# Fitting a nanobody to an acidic surface of ThiS

This site on the thiamine biosynthesis protein ThiS set exposed aspartates beside a small hydrophobic patch and stretches of open backbone. A binder had to cover the nonpolar side chains while compensating the polar groups for the water they lost.

Target sequence: MIDLIVNGKPRQAGDNTSLEAYLMTIDVDLKFVAVGYNGEVIQKQNFSKIKLSDGDLLEIVRPVGGGLDLICHQILN

Starting nanobody: QLQLVESGGGLVQAGGSMRLSCAASRNGDFGYVGWHRQAPGKQRELVAKIYLGKPSYADSVKGRFTISRDNTKNTVYLQMNSLKVEDTAVYYCAATDARTGRKYWGQGTQVTVSS

Predicted starting complex, target first:
Amino acid sequence: MIDLIVNGKPRQAGDNTSLEAYLMTIDVDLKFVAVGYNGEVIQKQNFSKIKLSDGDLLEIVRPVGGGLDLICHQILN
Amino acid sequence: QLQLVESGGGLVQAGGSMRLSCAASRNGDFGYVGWHRQAPGKQRELVAKIYLGKPSYADSVKGRFTISRDNTKNTVYLQMNSLKVEDTAVYYCAATDARTGRKYWGQGTQVTVSS
């Protein structure tokens, strides 16, 4: 298991988990999600190329679309 | 620019002890600090971490290594006891700073354990 910081909260992922695989485990639409990875904005075509490791920091922002509200979760932390 | 600088590595006999230090060049909100190592021809592996204040260890070093942190000195330590030849590697310090949203790595320090 690897330990992540996601939107300011503790989260875990399996060993050898790609950013794309992680995003698929949470309820986000990959076509509309914006992702910061350790301070770098990652383009959607590169999600599968990033292997997560211990201490990685993700900032995941999804737009208000299809009934979902785009909330900055960092405020709630 | 934040820099992490490792020190304390060198040559040690099997069964011996060594303490590594990792100093940060400035303050940060480090929710993650960790020690990783890479032996020749192997992938980098986690050794020990402090994650949101909670230390944990790879199985291969449990009971022999201790990670600690001195916030007043912005320094993380790895106390290595009962060293084995298999512990020979370059040891890297990592820290994730919530203020910048970035993960930082040190340059590494060589630890060589002779039989």

All structures and binding effects were computed, not measured. Numbering is sequential along each chain and follows no antibody scheme.

In the starting model, nanobody CDR2 lay against the target strands, with its K49 forming salt bridges to target D3 and D54. Nanobody Y32 and framework L46 also met target D54, while CDR3 reached the loops around target N38 and G55. Each variant was made from, and compared with, the best design so far, called the template.

## 1. L52G

The change L52G greatly reduced predicted binding. This CDR2 leucine had rested against target P10, and with glycine the complex could not be modelled reliably. Glycine removes the side chain and loosens the backbone, and either effect could have contributed.

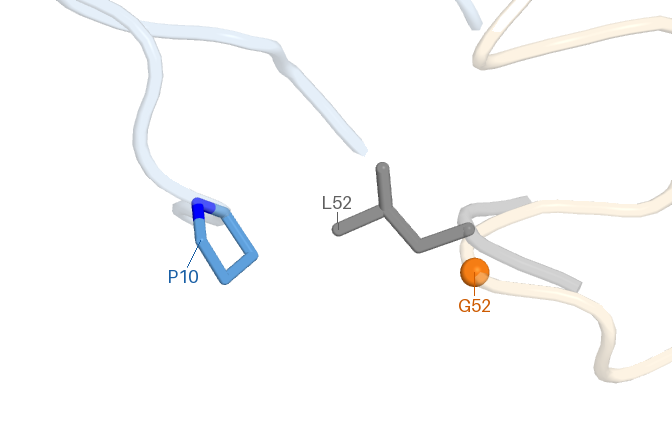
L52G is laid onto the template's pose near target P10, with the old side chain gray, the new residue orange and the target blue. The close-ups each come from a single predicted structure, whose polar contacts are dashed; the discussion ignores those that don't recur across predictions.

## 2. R102I

R102I was predicted to impair binding. The CDR3 arginine had leaned on target N38, whereas the variant had no dependable placement. A short, branched hydrocarbon may have been a poor neighbour for that polar loop, and arginine stayed.

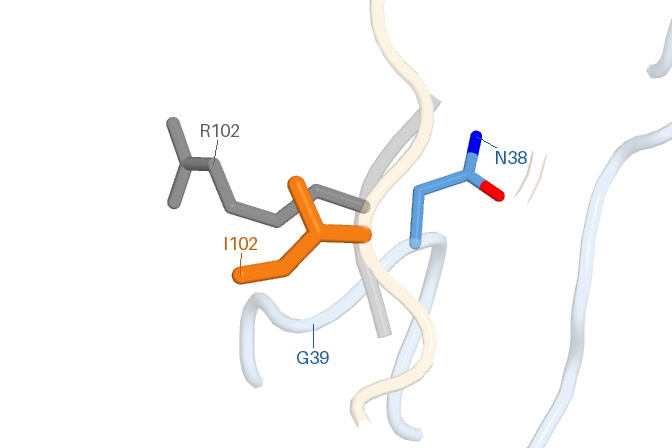
R102I is shown with target N38 and G39.

## 3. Y51L

With Y51L, predicted binding was essentially unchanged. The CDR2 tyrosine had touched target D3, L4 and P10 and hydrogen-bonded to the backbone of L4 and R11. Leucine lost those bonds but lay against target D3, I5 and P10. Its CDR2 neighbours gained packing while CDR3 lost some contacts, so the effects may have balanced. The template kept tyrosine.

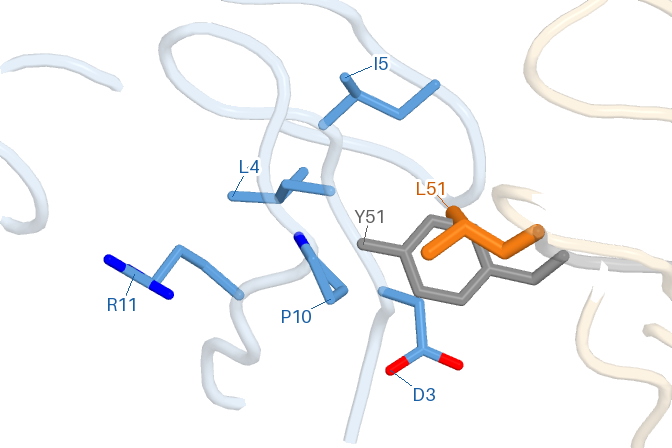
Y51L is shown among target D3, L4, I5, P10 and R11.

## 4. G101L

G101L left predicted binding about the same and was not adopted. This CDR3 position made a backbone-to-backbone hydrogen bond with target G39 both before and after. Leucine also reached target L57 and E59, a reminder that added contact need not bring a net gain.

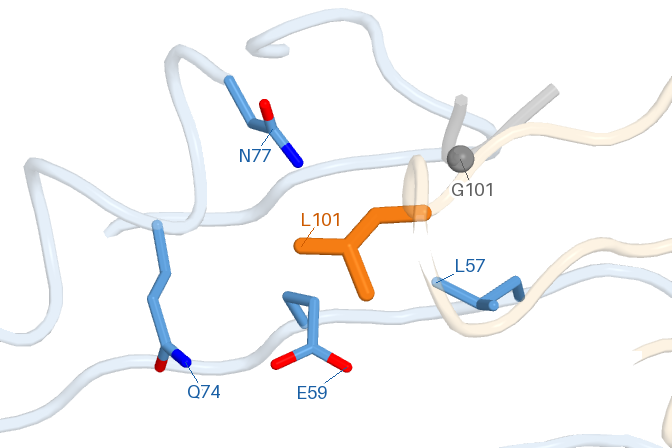
G101L appears beside target L57, E59, Q74 and N77.

## 5. T96N/R102L

Together, T96N/R102L sharply reduced predicted binding. In CDR3, T96 had contacted target I5 and L57 and hydrogen-bonded to the backbone of target G55, while R102 had met target N38. No trustworthy arrangement emerged for the variant. Replacing arginine with a hydrocarbon echoed R102I, but the cost could not be divided between the changes.

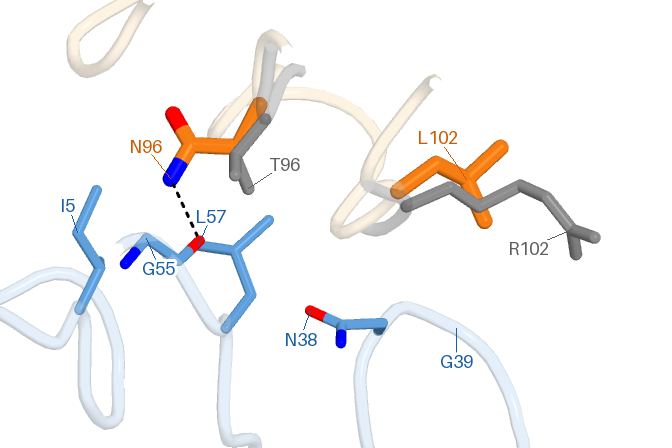
T96N/R102L is shown with target I5, N38, G39, G55 and L57.

## 6. Y32W/Y51F

The pair Y32W/Y51F was predicted to impair binding. Y32 in CDR1 had covered target D54 and G55, and nanobody Y51 had bonded to the target backbone. Phenylalanine keeps the ring without its hydroxyl, a possible cause, but the variant's placement was uncertain and neither change was isolated.

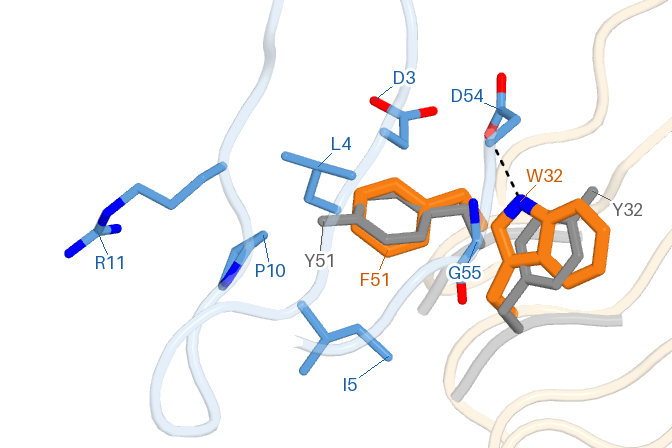
Y32W/Y51F appears with target D3, L4, I5, P10, R11, D54 and G55.

## 7. G101S

G101S made no appreciable difference to predicted binding. Serine preserved glycine's backbone bond to target G39 and added contact with target L57. Taken with G101L, this suggested that the position worked mainly through its backbone. The starting design remained the template.

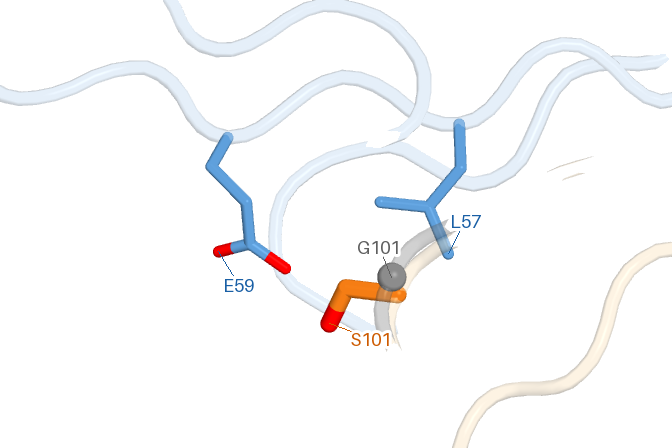
G101S is shown near target L57 and E59.

## 8. Y32W/T96S

Y32W/T96S improved predicted binding and became the template. Tryptophan still covered target D54 and G55 and added a hydrogen bond to D54, whose carboxylate is a natural partner for an indole NH. Serine kept threonine's bond to the target G55 backbone and its contact with L57, but no longer reached I5. Nanobody K103 also lost its bond to target S53. The new bond plausibly helped, although neither change could be credited alone.

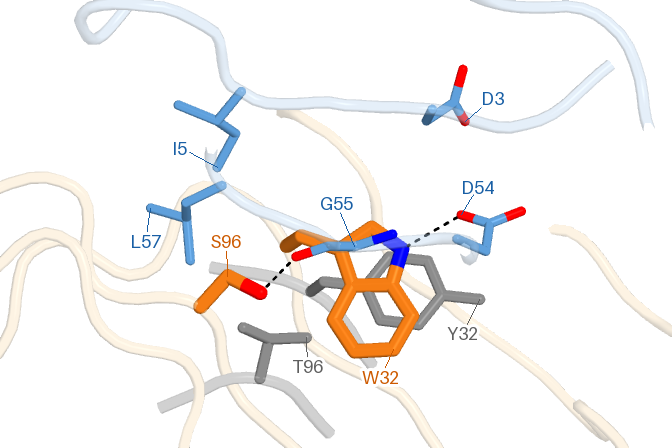
Y32W/T96S is shown against target D3, I5, D54, G55 and L57.

## 9. W32R/T100S

For W32R/T100S, predicted binding fell steeply. W32 had covered and bonded to target D54, whereas T100 in CDR3 had no lasting target contact. The variant could not be placed with confidence. Losing the indole seemed the likelier cause, even though arginine offered a charge opposite to the aspartate's, but the pairing left this unproven.

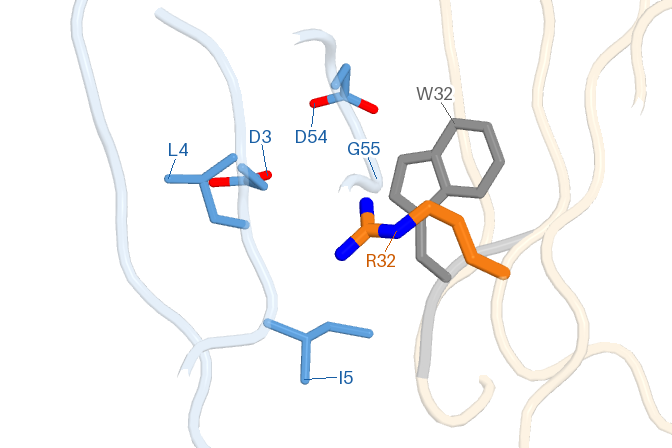
W32R is shown with target D3, L4, I5, D54 and G55.

## 10. A98V

A98V was predicted to improve binding and was carried forward. This CDR3 alanine had only grazed target I5 and L57, while valine settled against I5. Its extra methyl groups probably closed a small gap over the hydrophobic patch without demanding much room.

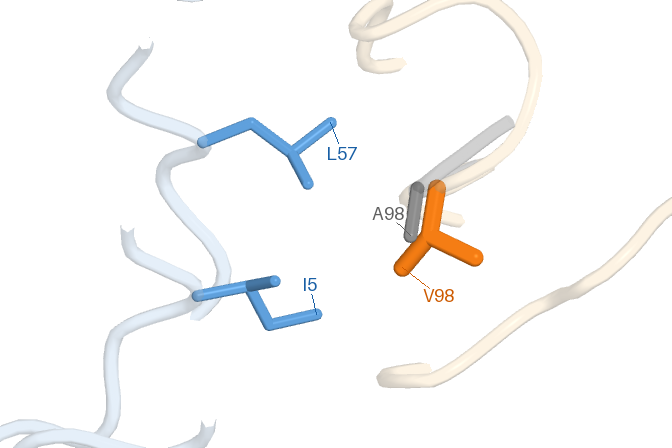
A98V appears beside target I5 and L57.

## 11. Y51V/D97N

Combining Y51V/D97N strongly reduced predicted binding. Nanobody Y51 had spanned the target strands, while D97 in CDR3 had merely brushed target L57. The variant gave no reliable model of the complex. Valine may have been too short to replace tyrosine, though removing the aspartate's charge could also have mattered.

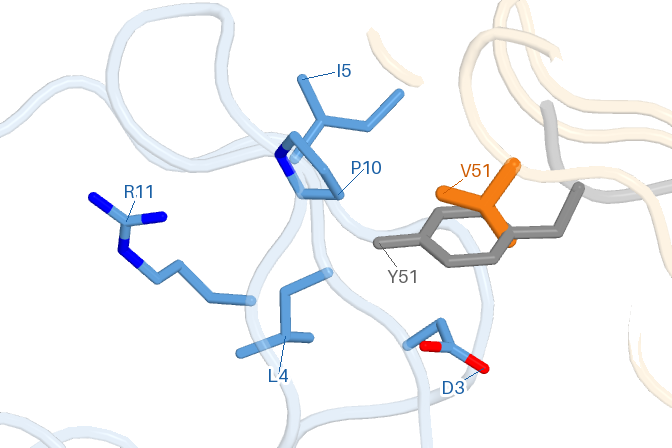
Y51V is shown among target D3, L4, I5, P10 and R11.

## 12. R99E

After R99E, predicted binding was about level with the template, which was retained. Neither side chain at this CDR3 position engaged the target consistently, which may explain why reversing the charge was tolerated. Nanobody W32 lost its hydrogen bond to target D54, suggesting that this bond alone was not decisive.

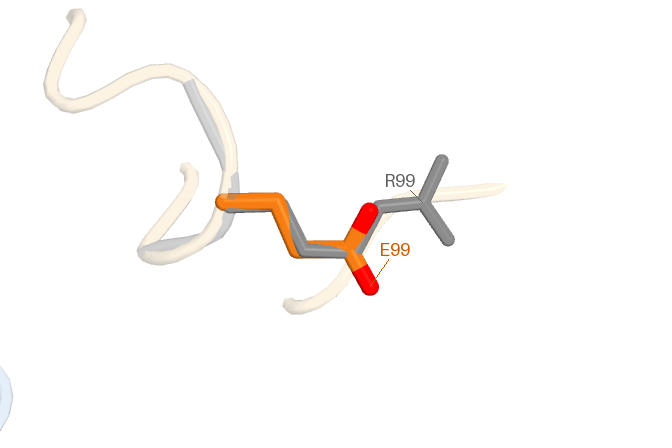
R99E is shown with no target residue close enough to draw.

## 13. Y51I

Y51I was predicted to impair binding severely. Isoleucine touched only target D3, giving up tyrosine's backbone bonds and its packing against target L4 and P10. Its isomer leucine had been tolerated on the earlier template, so shape probably mattered: branching next to the backbone may have kept isoleucine from reaching across the strands.

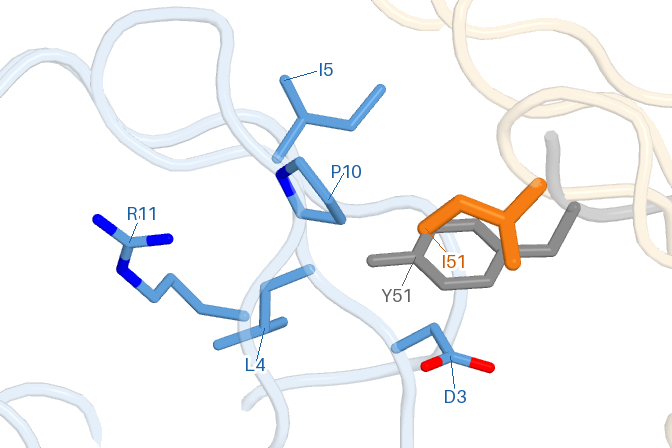
Y51I appears with target D3, L4, I5, P10 and R11.

## 14. G31I

The G31I variant showed little change in predicted binding and was set aside. In CDR1, glycine had scarcely reached target I5. Isoleucine made firmer contact, and nanobody Y51 now touched that residue too, but nanobody V98 lost its hold on it. The packing seemed to have been redistributed without net benefit.

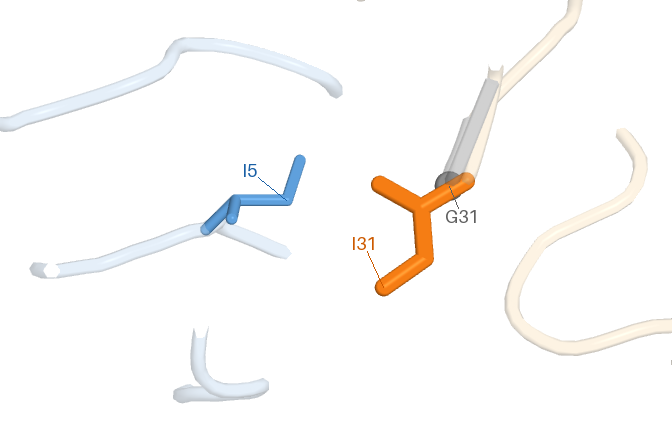
G31I is shown next to target I5.

## 15. D97F

D97F reduced predicted binding. Like aspartate, phenylalanine made only glancing contact with target L57, so the contacts did not explain the loss. An effect on the shape of CDR3 was one possibility.

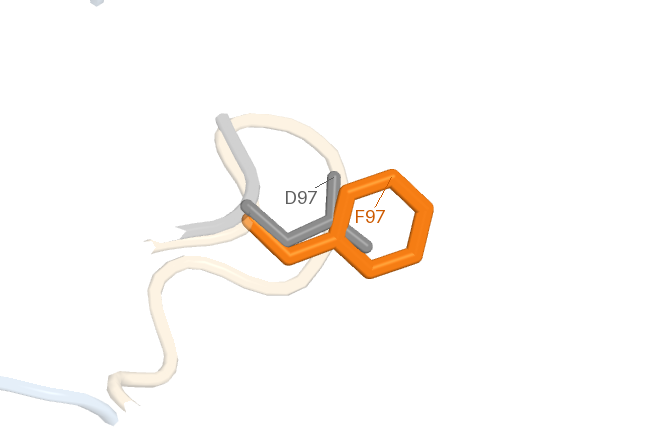
D97F is shown without target residues, none being near enough to draw.

## 16. V98Y

V98Y caused a large drop in predicted binding. Tyrosine contacted target I5 just as valine had, so no lost partner accounted for it. Since valine also outperformed alanine, the position appeared to suit a modest nonpolar group, with the phenol ring perhaps too bulky or too polar.

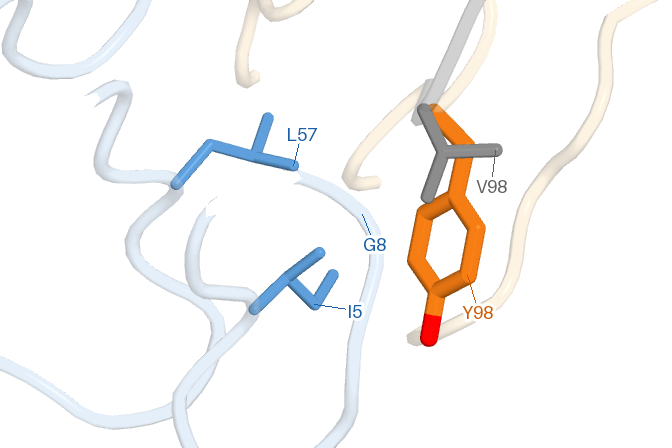
V98Y appears with target I5, G8 and L57.

## 17. Y51H/R99K

With Y51H/R99K, predicted binding was greatly reduced. Histidine touched target D3 and P10 and hydrogen-bonded to D3, but lacked tyrosine's bonds to the backbone of target L4 and R11. Nanobody W32 also lost its bond to target D54. Nanobody position 99 still had no steady partner and had tolerated glutamate, making histidine the likelier cause.

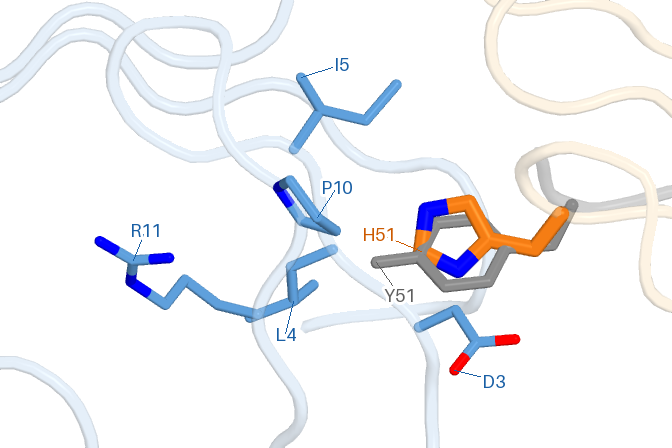
Y51H is shown among target D3, L4, I5, P10 and R11.

## 18. K103R

K103R improved predicted binding and was kept. Like lysine, this CDR3 arginine lay against target N38 and G55, hydrogen-bonded to the D54 backbone and formed a salt bridge with D56. The identical partners left the gain unexplained, though the broad, flat guanidinium group may have engaged them with better geometry.

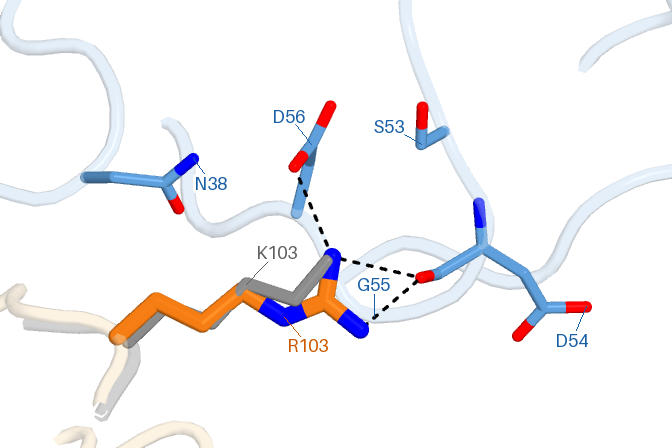
K103R is shown with target N38, S53, D54, G55 and D56.

## The resulting design

The best design carried Y32W/T96S/A98V/K103R. Its predicted binding was greatly improved over the start, and its interface was modelled with confidence.

Final sequence: QLQLVESGGGLVQAGGSMRLSCAASRNGDFGWVGWHRQAPGKQRELVAKIYLGKPSYADSVKGRFTISRDNTKNTVYLQMNSLKVEDTAVYYCAASDVRTGRRYWGQGTQVTVSS

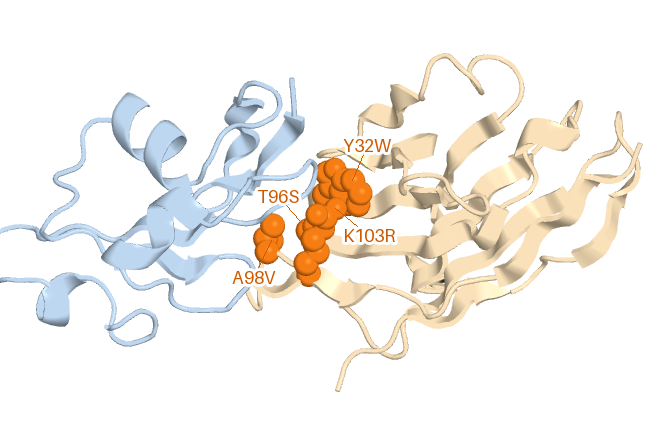
The whole final complex shows the target in pale blue and the nanobody in pale orange, with side chains that differ from the start as orange spheres.

## What ThiS wants from a binder

Around the target's aspartates, the predictions favored well-placed positive charge and hydrogen-bond donors. Nanobody R103 paired with target D56, and nanobody K49, never varied, bridged target D3 and D54. Nanobody W32 and S96, favored as a pair, met the loop at target D54 and G55.

Over the strands, the predictions favored side chains of fitting size and shape: nanobody V98 against target I5, nanobody L52 against target P10, and tyrosine at nanobody position 51, where leucine was the only tolerated substitute tried. Nanobody G101 bonded to target G39 through its backbone and gained nothing from the side chains tested.

On the nanobody, the predictions argued against glycine at 52, isoleucine at 51 or 102, phenylalanine at 97 and tyrosine at 98. Arginine at 32, asparagine at 96, leucine at 102, and valine, histidine or phenylalanine at 51 also looked unfavorable, though each was seen only alongside another change.